The target was DNA polymerase III subunit psi from Avibacterium, possibly a single domain of it.

Target sequence: MKRHQLLLQEMGLSQWQLVRPESLQGVVNIPIDEQVRLVIISETENLPTPLLEDILRSLDLKQNEYLAIHFDFIPHLHVSHEVHYWLLSENSEKIHRTLPYCQKALSQWHSPDWKTFMASPQEKRKLWQQIQGINP

Starting minibinder sequence: GRTVKSPEEFLDLIEKVMEKYIGSVDLSEYREKIISYLEQNPGNRTLIFDFKDGREIEVRLDSNNRVTVKVDGREVPTDDIPL

In silico complex, binder last:
């Protein structure tokens, strides 16, 4: 079984590769804990703490129930269960390339980048409508 | 297991583990992204490094900043690795 699983993983060549001058090439993978219910994908490597605290409060999530990652990390994510995805970007091409990697999605919510989102009551209402399934 | 003081020290430890069991590794392109990931995700700080030769290193940083390292599924000691 392990040999068969390794071969299948090697055939999935969409993984993030490490560049090395003198060593073996490797792939970094990010497993998600079974408690994770929300994956937040953004173009910043550091979402502001106030934004994260607001999201945790609004969705009644504990710190171990969300994962916040950069768009570059999504191909490296190992998703074992259904989760919600929240994508923060205006870059249509980046979003398009990323959606096939959003495996086992219960929902896919879209907002502009975090700076625009935080500055806009309209964007906050649009997100809430998506979360409630009111987004026709 | 070993306790680290920062995401930077954790990555330094990971590079030393890789050198011991795999070979010379350069994480410089991804270092800041991994640090940011660890800082944003205090409740989920696990990374798995899969190499083309089939070797695997799993590293985990728990809520007390205690490190667990597994090489090919087997936990290895980290207390004797100099930083």
């Amino acid at each position: 079984m392990k040999r068969h699983q390794l071969l299948l993983q090697e055939m999935g060549l969409s993984q993030w590769q490490l560049v090395r001058p003198e060593s073996l090439q490797g792939v970094v993978n990010i497993p998600i804990d079974e408690q994770v219910r929300l994956v937040i994908i953004s173009e910043t490597e550091n979402l502001p703490t106030p934004l994260l605290e607001d999201i945790l409060r609004s969705l009644d999530l504990k710190q171990n129930e969300y994962l916040a990652i950069h768009f570059d990390f999504i191909p490296h994510l190992h998703v074992s269960h259904e989760v919600h995805y929240w994508l923060l970007s205006e870059n249509s091409e980046k979003i398009h390339r990323t959606l096939p990697y959003c495996q086992k999605a219960l929902s896919q919510w879209h907002s502009p980048d975090w700076k625009t989102f935080m500055a806009s009551p309209q964007e906050k209402r649009k997100l809430w409508q998506q979360i409630q399934g009111i987004n026709p | 297991g070993r306790t680290v003081k920062s995401p930077e020290e954790f990555l330094d430890l990971i590079e030393k583990v890789m050198e011991k069991y795999i070979g010379s590794v350069d994480l410089s392109e991804y270092r800041e992204k991994i640090i940011s990931y660890l800082e944003q995700n205090p409740g989920n700080r696990t990374l798995i490094f899969d190499f083309k030769d089939g070797r695997e290193i799993e590293v985990r940083l728990d809520s007390n900043n205690r490190v667990t390292v597994k090489v090919d599924g087997r936990e290895v000691p980290t207390d004797d690795i100099p930083l």

All structures and outcomes below were computed by structure prediction, and none was measured in the laboratory.

## Mutant 1: I34R/L47N

In the binder's second helix, I34 grazed target F73, while L47, in its second strand, lay lightly against target V28, N29 and I30. I34R/L47N scored far below the starting design and could not be placed reliably. Polar side chains probably suited this largely hydrophobic patch poorly.

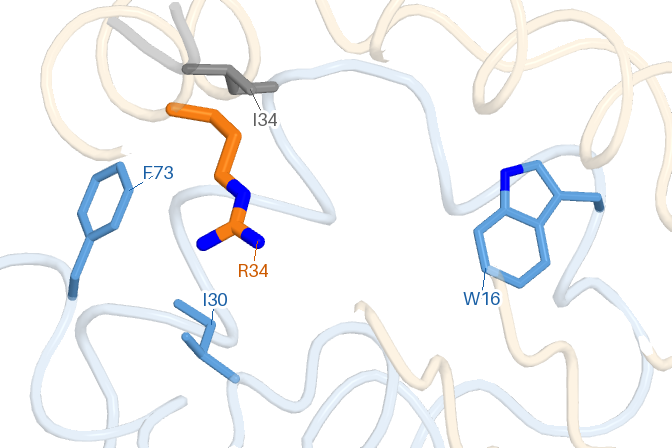
I34R is shown near target W16, I30 and F73, with the old side chain gray, the new one orange and target residues blue. The close-ups each come from a single predicted structure, whose polar contacts are dashed; only those that persist from model to model count as bonds in the text.

## Mutant 2: V25I/F51K

V25I altered a binder loop residue that brushed target S23, and F51K replaced a strand residue resting on target L24 and G26. The pair fell far below the parent sequence, still the starting design. No dependable pose emerged, perhaps because lysine put a charge against a leucine.

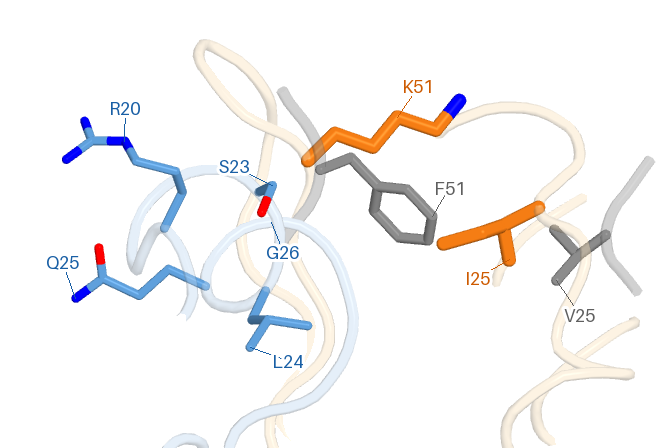
F51K and V25I are shown with target R20 and S23 to G26.

## Mutant 3: S24P/K33L/Q40M

Binder loop residue S24 skimmed target R20. In the second helix, K33 touched target E45 and F73 and formed a salt bridge with D72, while Q40 hydrogen-bonded to target E45, L47 and Y66. S24P/K33L/Q40M scored far above the parent sequence and replaced it.

P24 made a backbone hydrogen bond with target L24, L33 lay against target D72 and F73, and M40 met target E45, A68 and I69. Proline may have stiffened the loop while leucine and methionine buried nonpolar surface, although their contributions could not be separated.

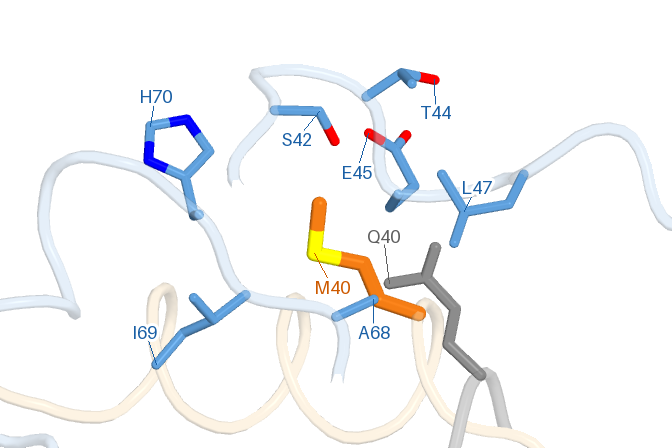
Q40M is shown among target E45, L47, A68, I69 and H70.

## Mutant 4: I34L/L47E

Binder I34 now rested on target F73, and binder L47 on target V28 and I30. With I34L/L47E, the design scored far below the parent sequence, and its placement was uncertain. A carboxylate facing valine and isoleucine was the likelier cause, though the change at 34 could also have mattered.

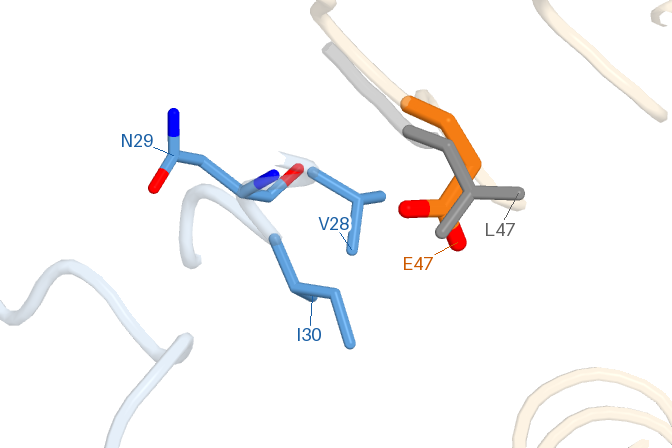
L47E is overlaid on the parent's pose beside target V28, N29 and I30.

## Mutant 5: V25W/N41W/R55L

In the binder's loops, V25 grazed target L24 and N41 hydrogen-bonded to the backbone of target A68; R55, in the third strand, had no lasting contact. V25W/N41W/R55L scored far below the parent sequence, without a trustworthy pose. The tryptophans may have been too bulky, and W41 could not easily reproduce the asparagine's bond.

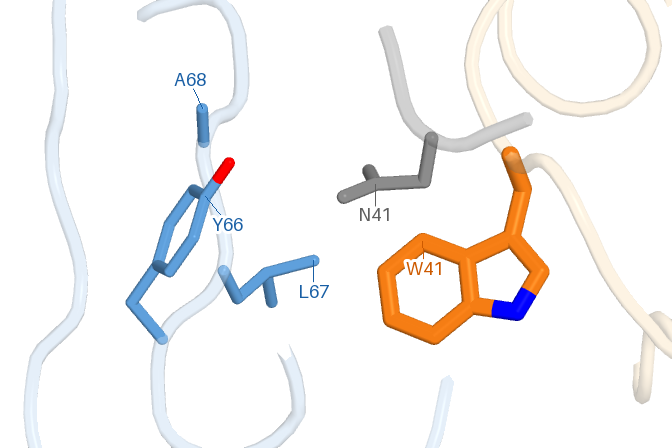
N41W is shown beside target Y66, L67 and A68.

## Mutant 6: I34F/K52L

I34F enlarged a binder residue touching target F73, and K52L removed the charge from a loop residue bonded through its backbone to target Q25. The result was far below the parent sequence. Yet F34 reached both target V28 and F73, and L52 kept the bond. Binder F51 lost target G26, but the contacts hardly explained so large a drop.

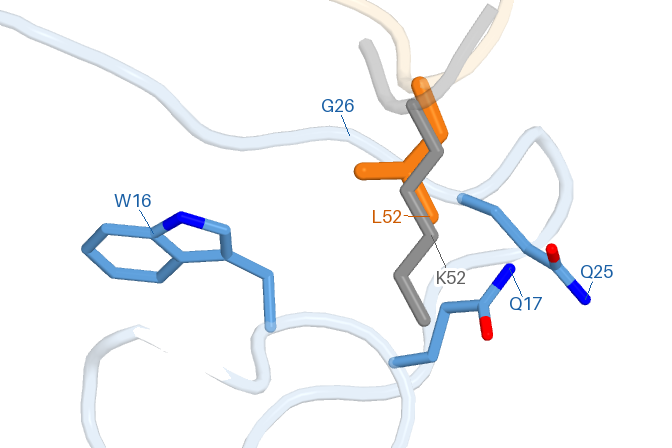
K52L is shown with target W16, Q17, Q25 and G26.

## Mutant 7: L47S/F49Y/F51V

Along the binder's second strand, L47 covered target V28 and I30, F49 target V28, and F51 target L24 and G26. L47S/F49Y/F51V scored far below the parent sequence. The binder shifted: V51 lost contact, and Y49 took over the backbone bond to target N29 from binder I48. Weakening this hydrophobic face probably let the strand slip out of register.

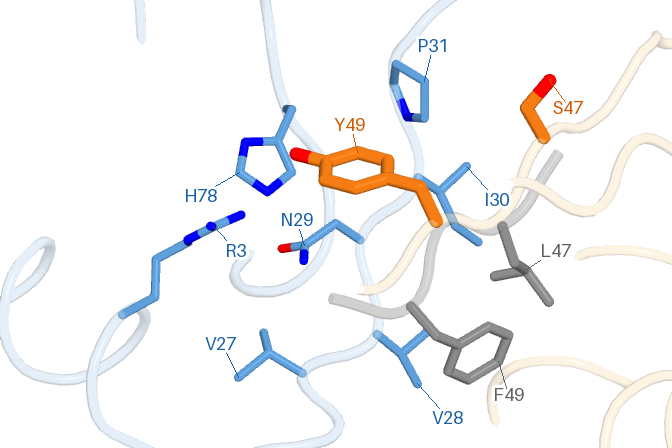
F49Y and L47S are shown with target V27 to P31 and H78.

## Mutant 8: E32K/I48V

Binder E32, in the second helix, had no stable contact, whereas strand residue I48 touched target P31 and paired with the backbone of target N29. E32K/I48V scored above the parent sequence and was carried forward.

V48 kept those interactions, and K32 just reached target F73. Binder Y30 gained a hydrogen bond to the backbone of target G26, and binder L33 traded target D72 for V28 and H76, while binder I34 and Y37 left F73. The benefit may have come from this resettling of the helix.

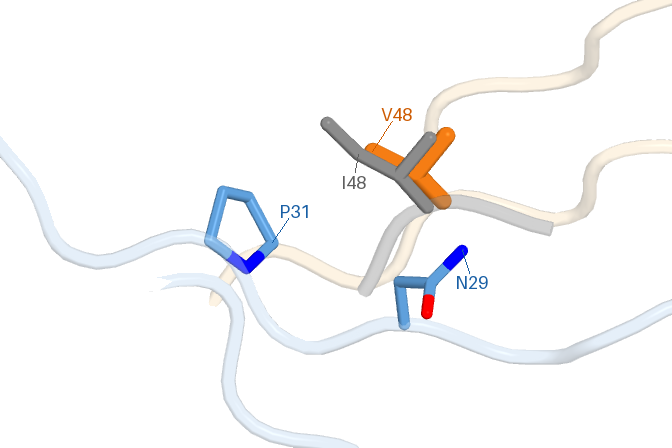
I48V is shown beside target N29 and P31.

## Mutant 9: E29A/Y37Q/L47Y

In the binder's second helix, E29 made no regular contact and Y37 lay across target I30 and L67; strand residue L47 also met target I30. E29A/Y37Q/L47Y came in far below the parent sequence, with no reliable placement. Glutamine probably covered the hydrophobic residues poorly, and tyrosine may have crowded position 47.

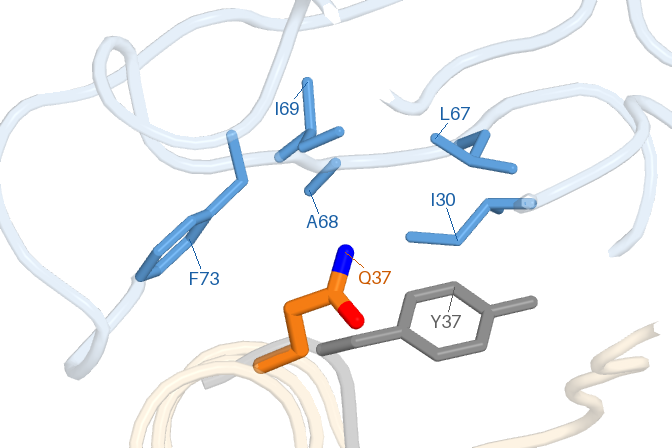
Y37Q is overlaid on the parent's pose near target I30, L67 and F73.

## Mutant 10: Y30E/S36A

Both changes lay in the binder's second helix, where Y30 touched target V28 and bonded to G26, and S36 touched target F73 and bonded to E45. Y30E/S36A scored far below the parent sequence. E30 only skimmed the target, A36 merely rested on target E45, and binder L33 lost target V28 and H76. Removing the hydroxyls and the ring probably loosened the helix.

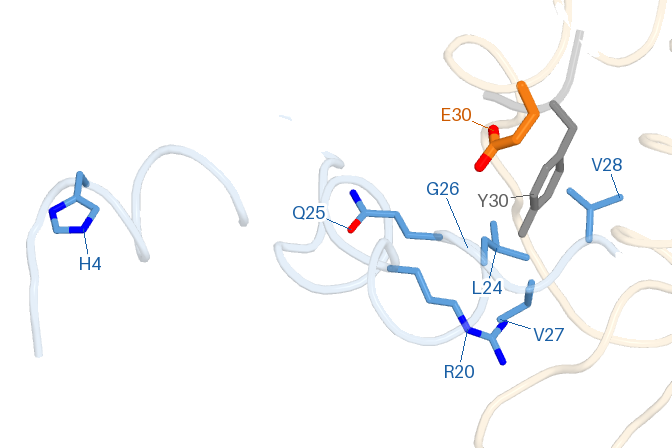
Y30E is shown with target L24 to V28.

## Mutant 11: P24L/D26A

The binder loop made only glancing contacts here, P24 with target E22 and L24, and D26 with target R20. P24L/D26A left the design far below the parent sequence. The pose moved, the new leucine found no steady partner, and A26 brushed target Q17 and V19. The original residues may have mattered mainly for the loop's shape.

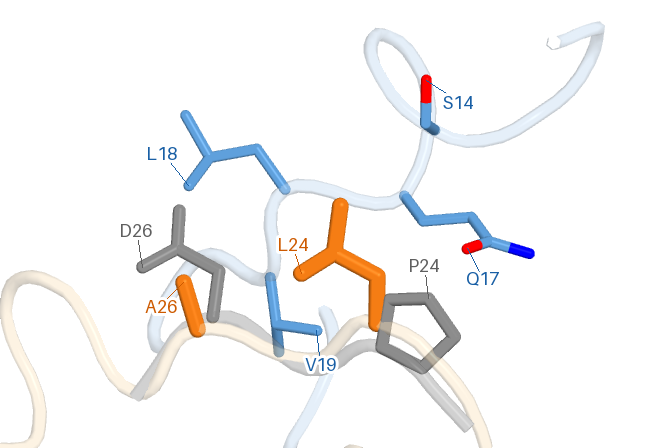
P24L and D26A are shown near target Q17, L18 and V19, with the old binder overlaid on the new pose.

## Mutant 12: V25L/Y37F

V25L enlarged a binder loop residue with no persistent contact, and Y37F removed the hydroxyl from the ring covering target I30 and L67. This mutant scored far below the parent sequence. F37 kept both partners and added target F73, but the binder shifted and its Y30 lost the bond to target G26. Which change caused the movement was unclear.

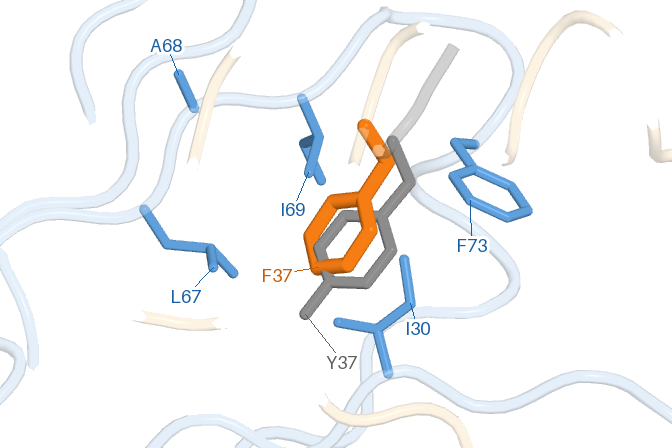
Y37F is shown with target I30, L67 and F73.

## Mutant 13: L33I/Y37L/M40N

On the binder's second helix, L33 met target V28, F73 and H76, Y37 met target I30 and L67, and M40 spanned target E45, L47 and A68 to H70. L33I/Y37L/M40N scored far below the parent sequence. In a displaced pose, I33 lost target V28, L37 lost target L67, and N40 held only a bond to the backbone of target E45. The shorter side chains at 37 and 40 probably underfilled the surface.

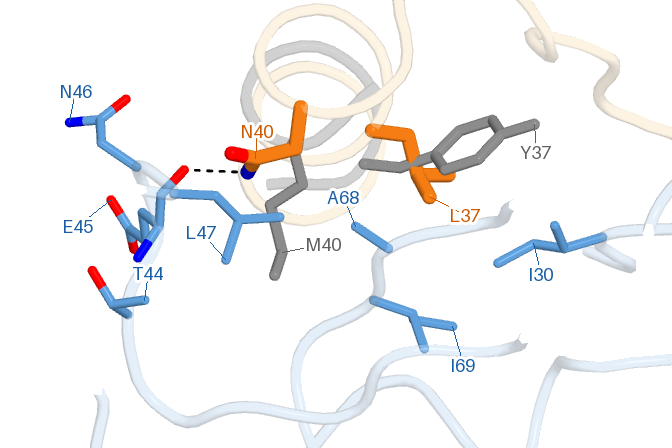
M40N and Y37L are shown with target I30, E45, L47, A68 and I69.

## Mutant 14: Y37K/D50R

Binder Y37 covered target I30 and L67, while strand residue D50 paired with the backbone of target V27 and hydrogen-bonded to N29. The score of Y37K/D50R was far below that of the parent sequence. The binder moved, K37 lost target I30, and R50 paired with target V28 instead. Long, charged side chains seemed to disturb both the hydrophobic fit and the strand register.

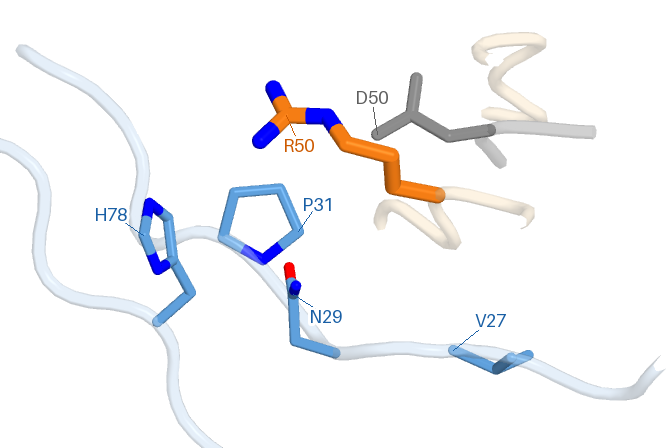
D50R is shown with target V27, N29, P31 and H78.

## Mutant 15: P24A/L33Y/D50F

Binder P24 grazed target E22 and L24, L33 sat among target V28, F73 and H76, and D50 bonded to target V27 and N29. P24A/L33Y/D50F scored far below the parent sequence, and the pose shifted. A24 lost contact, Y33 turned to target D72 and F73, and F50 kept the backbone pairing but not the bond to target N29. Tyrosine may have been too large for the leucine's site.

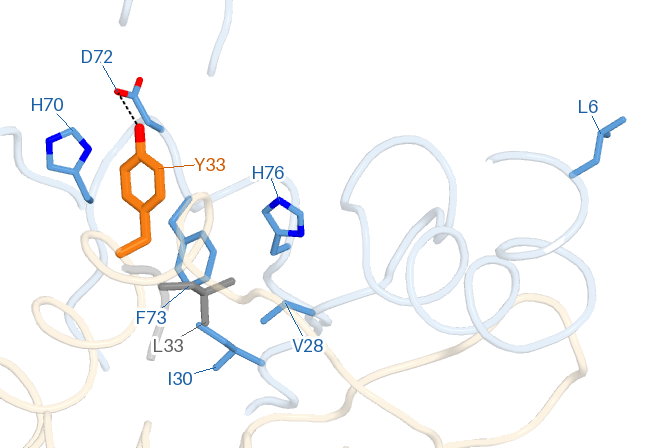
L33Y is shown among target V28, D72, F73 and H76.

## Mutant 16: D26Q/Y30H/N41K

Binder D26 brushed target R20, while binder Y30 and N41 hydrogen-bonded to the backbones of target G26 and A68, respectively. D26Q/Y30H/N41K dropped far below the parent sequence and yielded no credible pose. Histidine was perhaps too short, and lysine too long, to preserve those bonds.

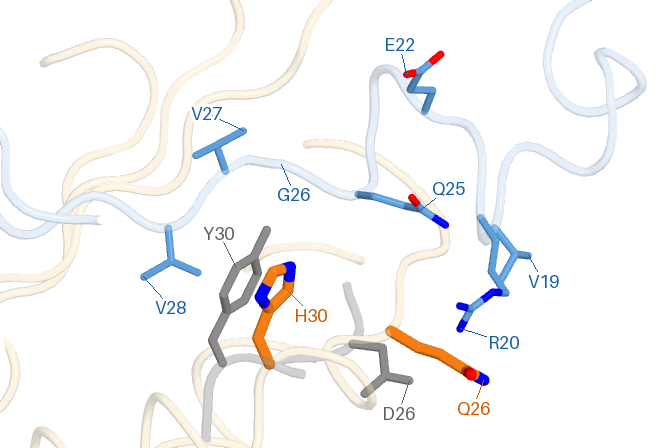
Y30H and D26Q are shown with target R20, G26, V27 and V28.

## Mutant 17: D12L/E39R

D12, in the binder's first helix, had no sustained contact, and E39, in the second, just touched target E45. D12L/E39R scored above the parent sequence and succeeded it. R39 formed a salt bridge with target E45, while L12 stayed off the interface. Turning repulsion into attraction was the likely reason, although E39R was not tested alone.

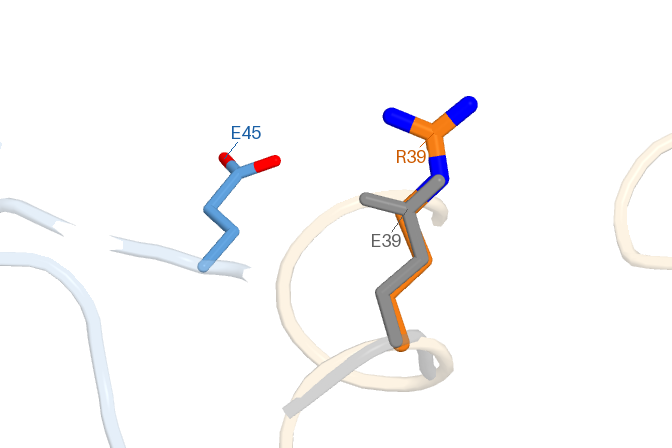
E39R is shown beside target E45.

## Mutant 18: L33V/F51L

L33V shortened the binder residue contacting target V28, F73 and H76, and F51L replaced the ring against target L24. The mutant scored about level with the parent sequence, which was retained. V33 kept target F73 and H76, L51 lightly touched target L24 to G26, and binder K32 settled against target F73. Both sites apparently tolerated these smaller hydrophobic residues.

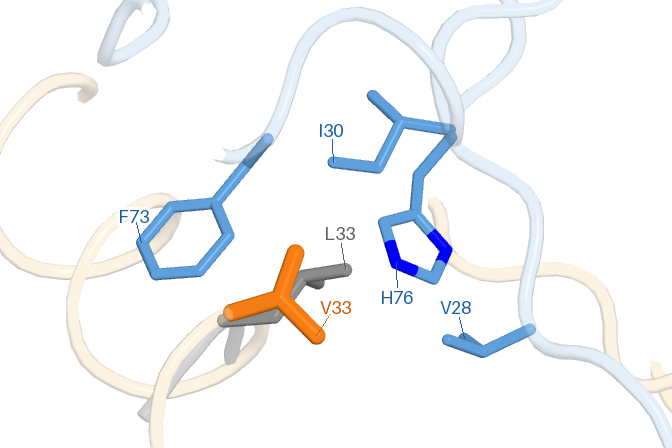
L33V is shown with target V28, I30, F73 and H76.

## What the predictions favored

The best design was mutant 17, which carried D12L/S24P/E32K/K33L/E39R/Q40M/I48V. It scored far above the starting design and had a confidently predicted interface.

Final sequence: GRTVKSPEEFLLLIEKVMEKYIGPVDLSEYRKLIISYLRMNPGNRTLVFDFKDGREIEVRLDSNNRVTVKVDGREVPTDDIPL

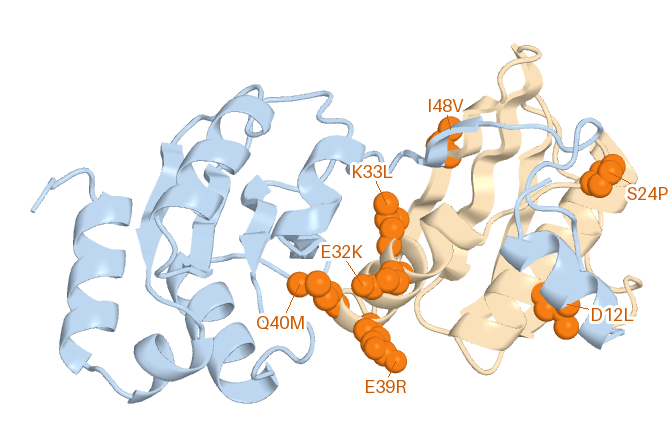
The final complex is shown with the target pale blue, the binder pale orange and side chains that differ from the start as orange spheres.

Because changes always came in combination, preferences at single positions remained inferences. The predictions favored a binder strand paired through V48, D50 and K52 with the backbones of target N29, V27 and Q25. Its hydrophobic face set L47 and F49 against target V28, and phenylalanine or leucine at 51 beside target L24, which binder I22 and P24 also contacted.

On the second helix, they favored tyrosine at 30 for target G26 and V28, leucine or valine at 33 for target F73 and H76, tyrosine at 37 for target I30 and L67, and methionine at 40 for target A68 to H70. Polar partners completed the site: binder S36 and R39 for target E45, and binder N41 for the backbone of target A68.

The predictions disfavored mutants that put charged or polar residues at binder positions 47 or 51, replaced either tyrosine or the loop proline, or gave up the hydrogen-bonding side chains at 36, 41 and 50.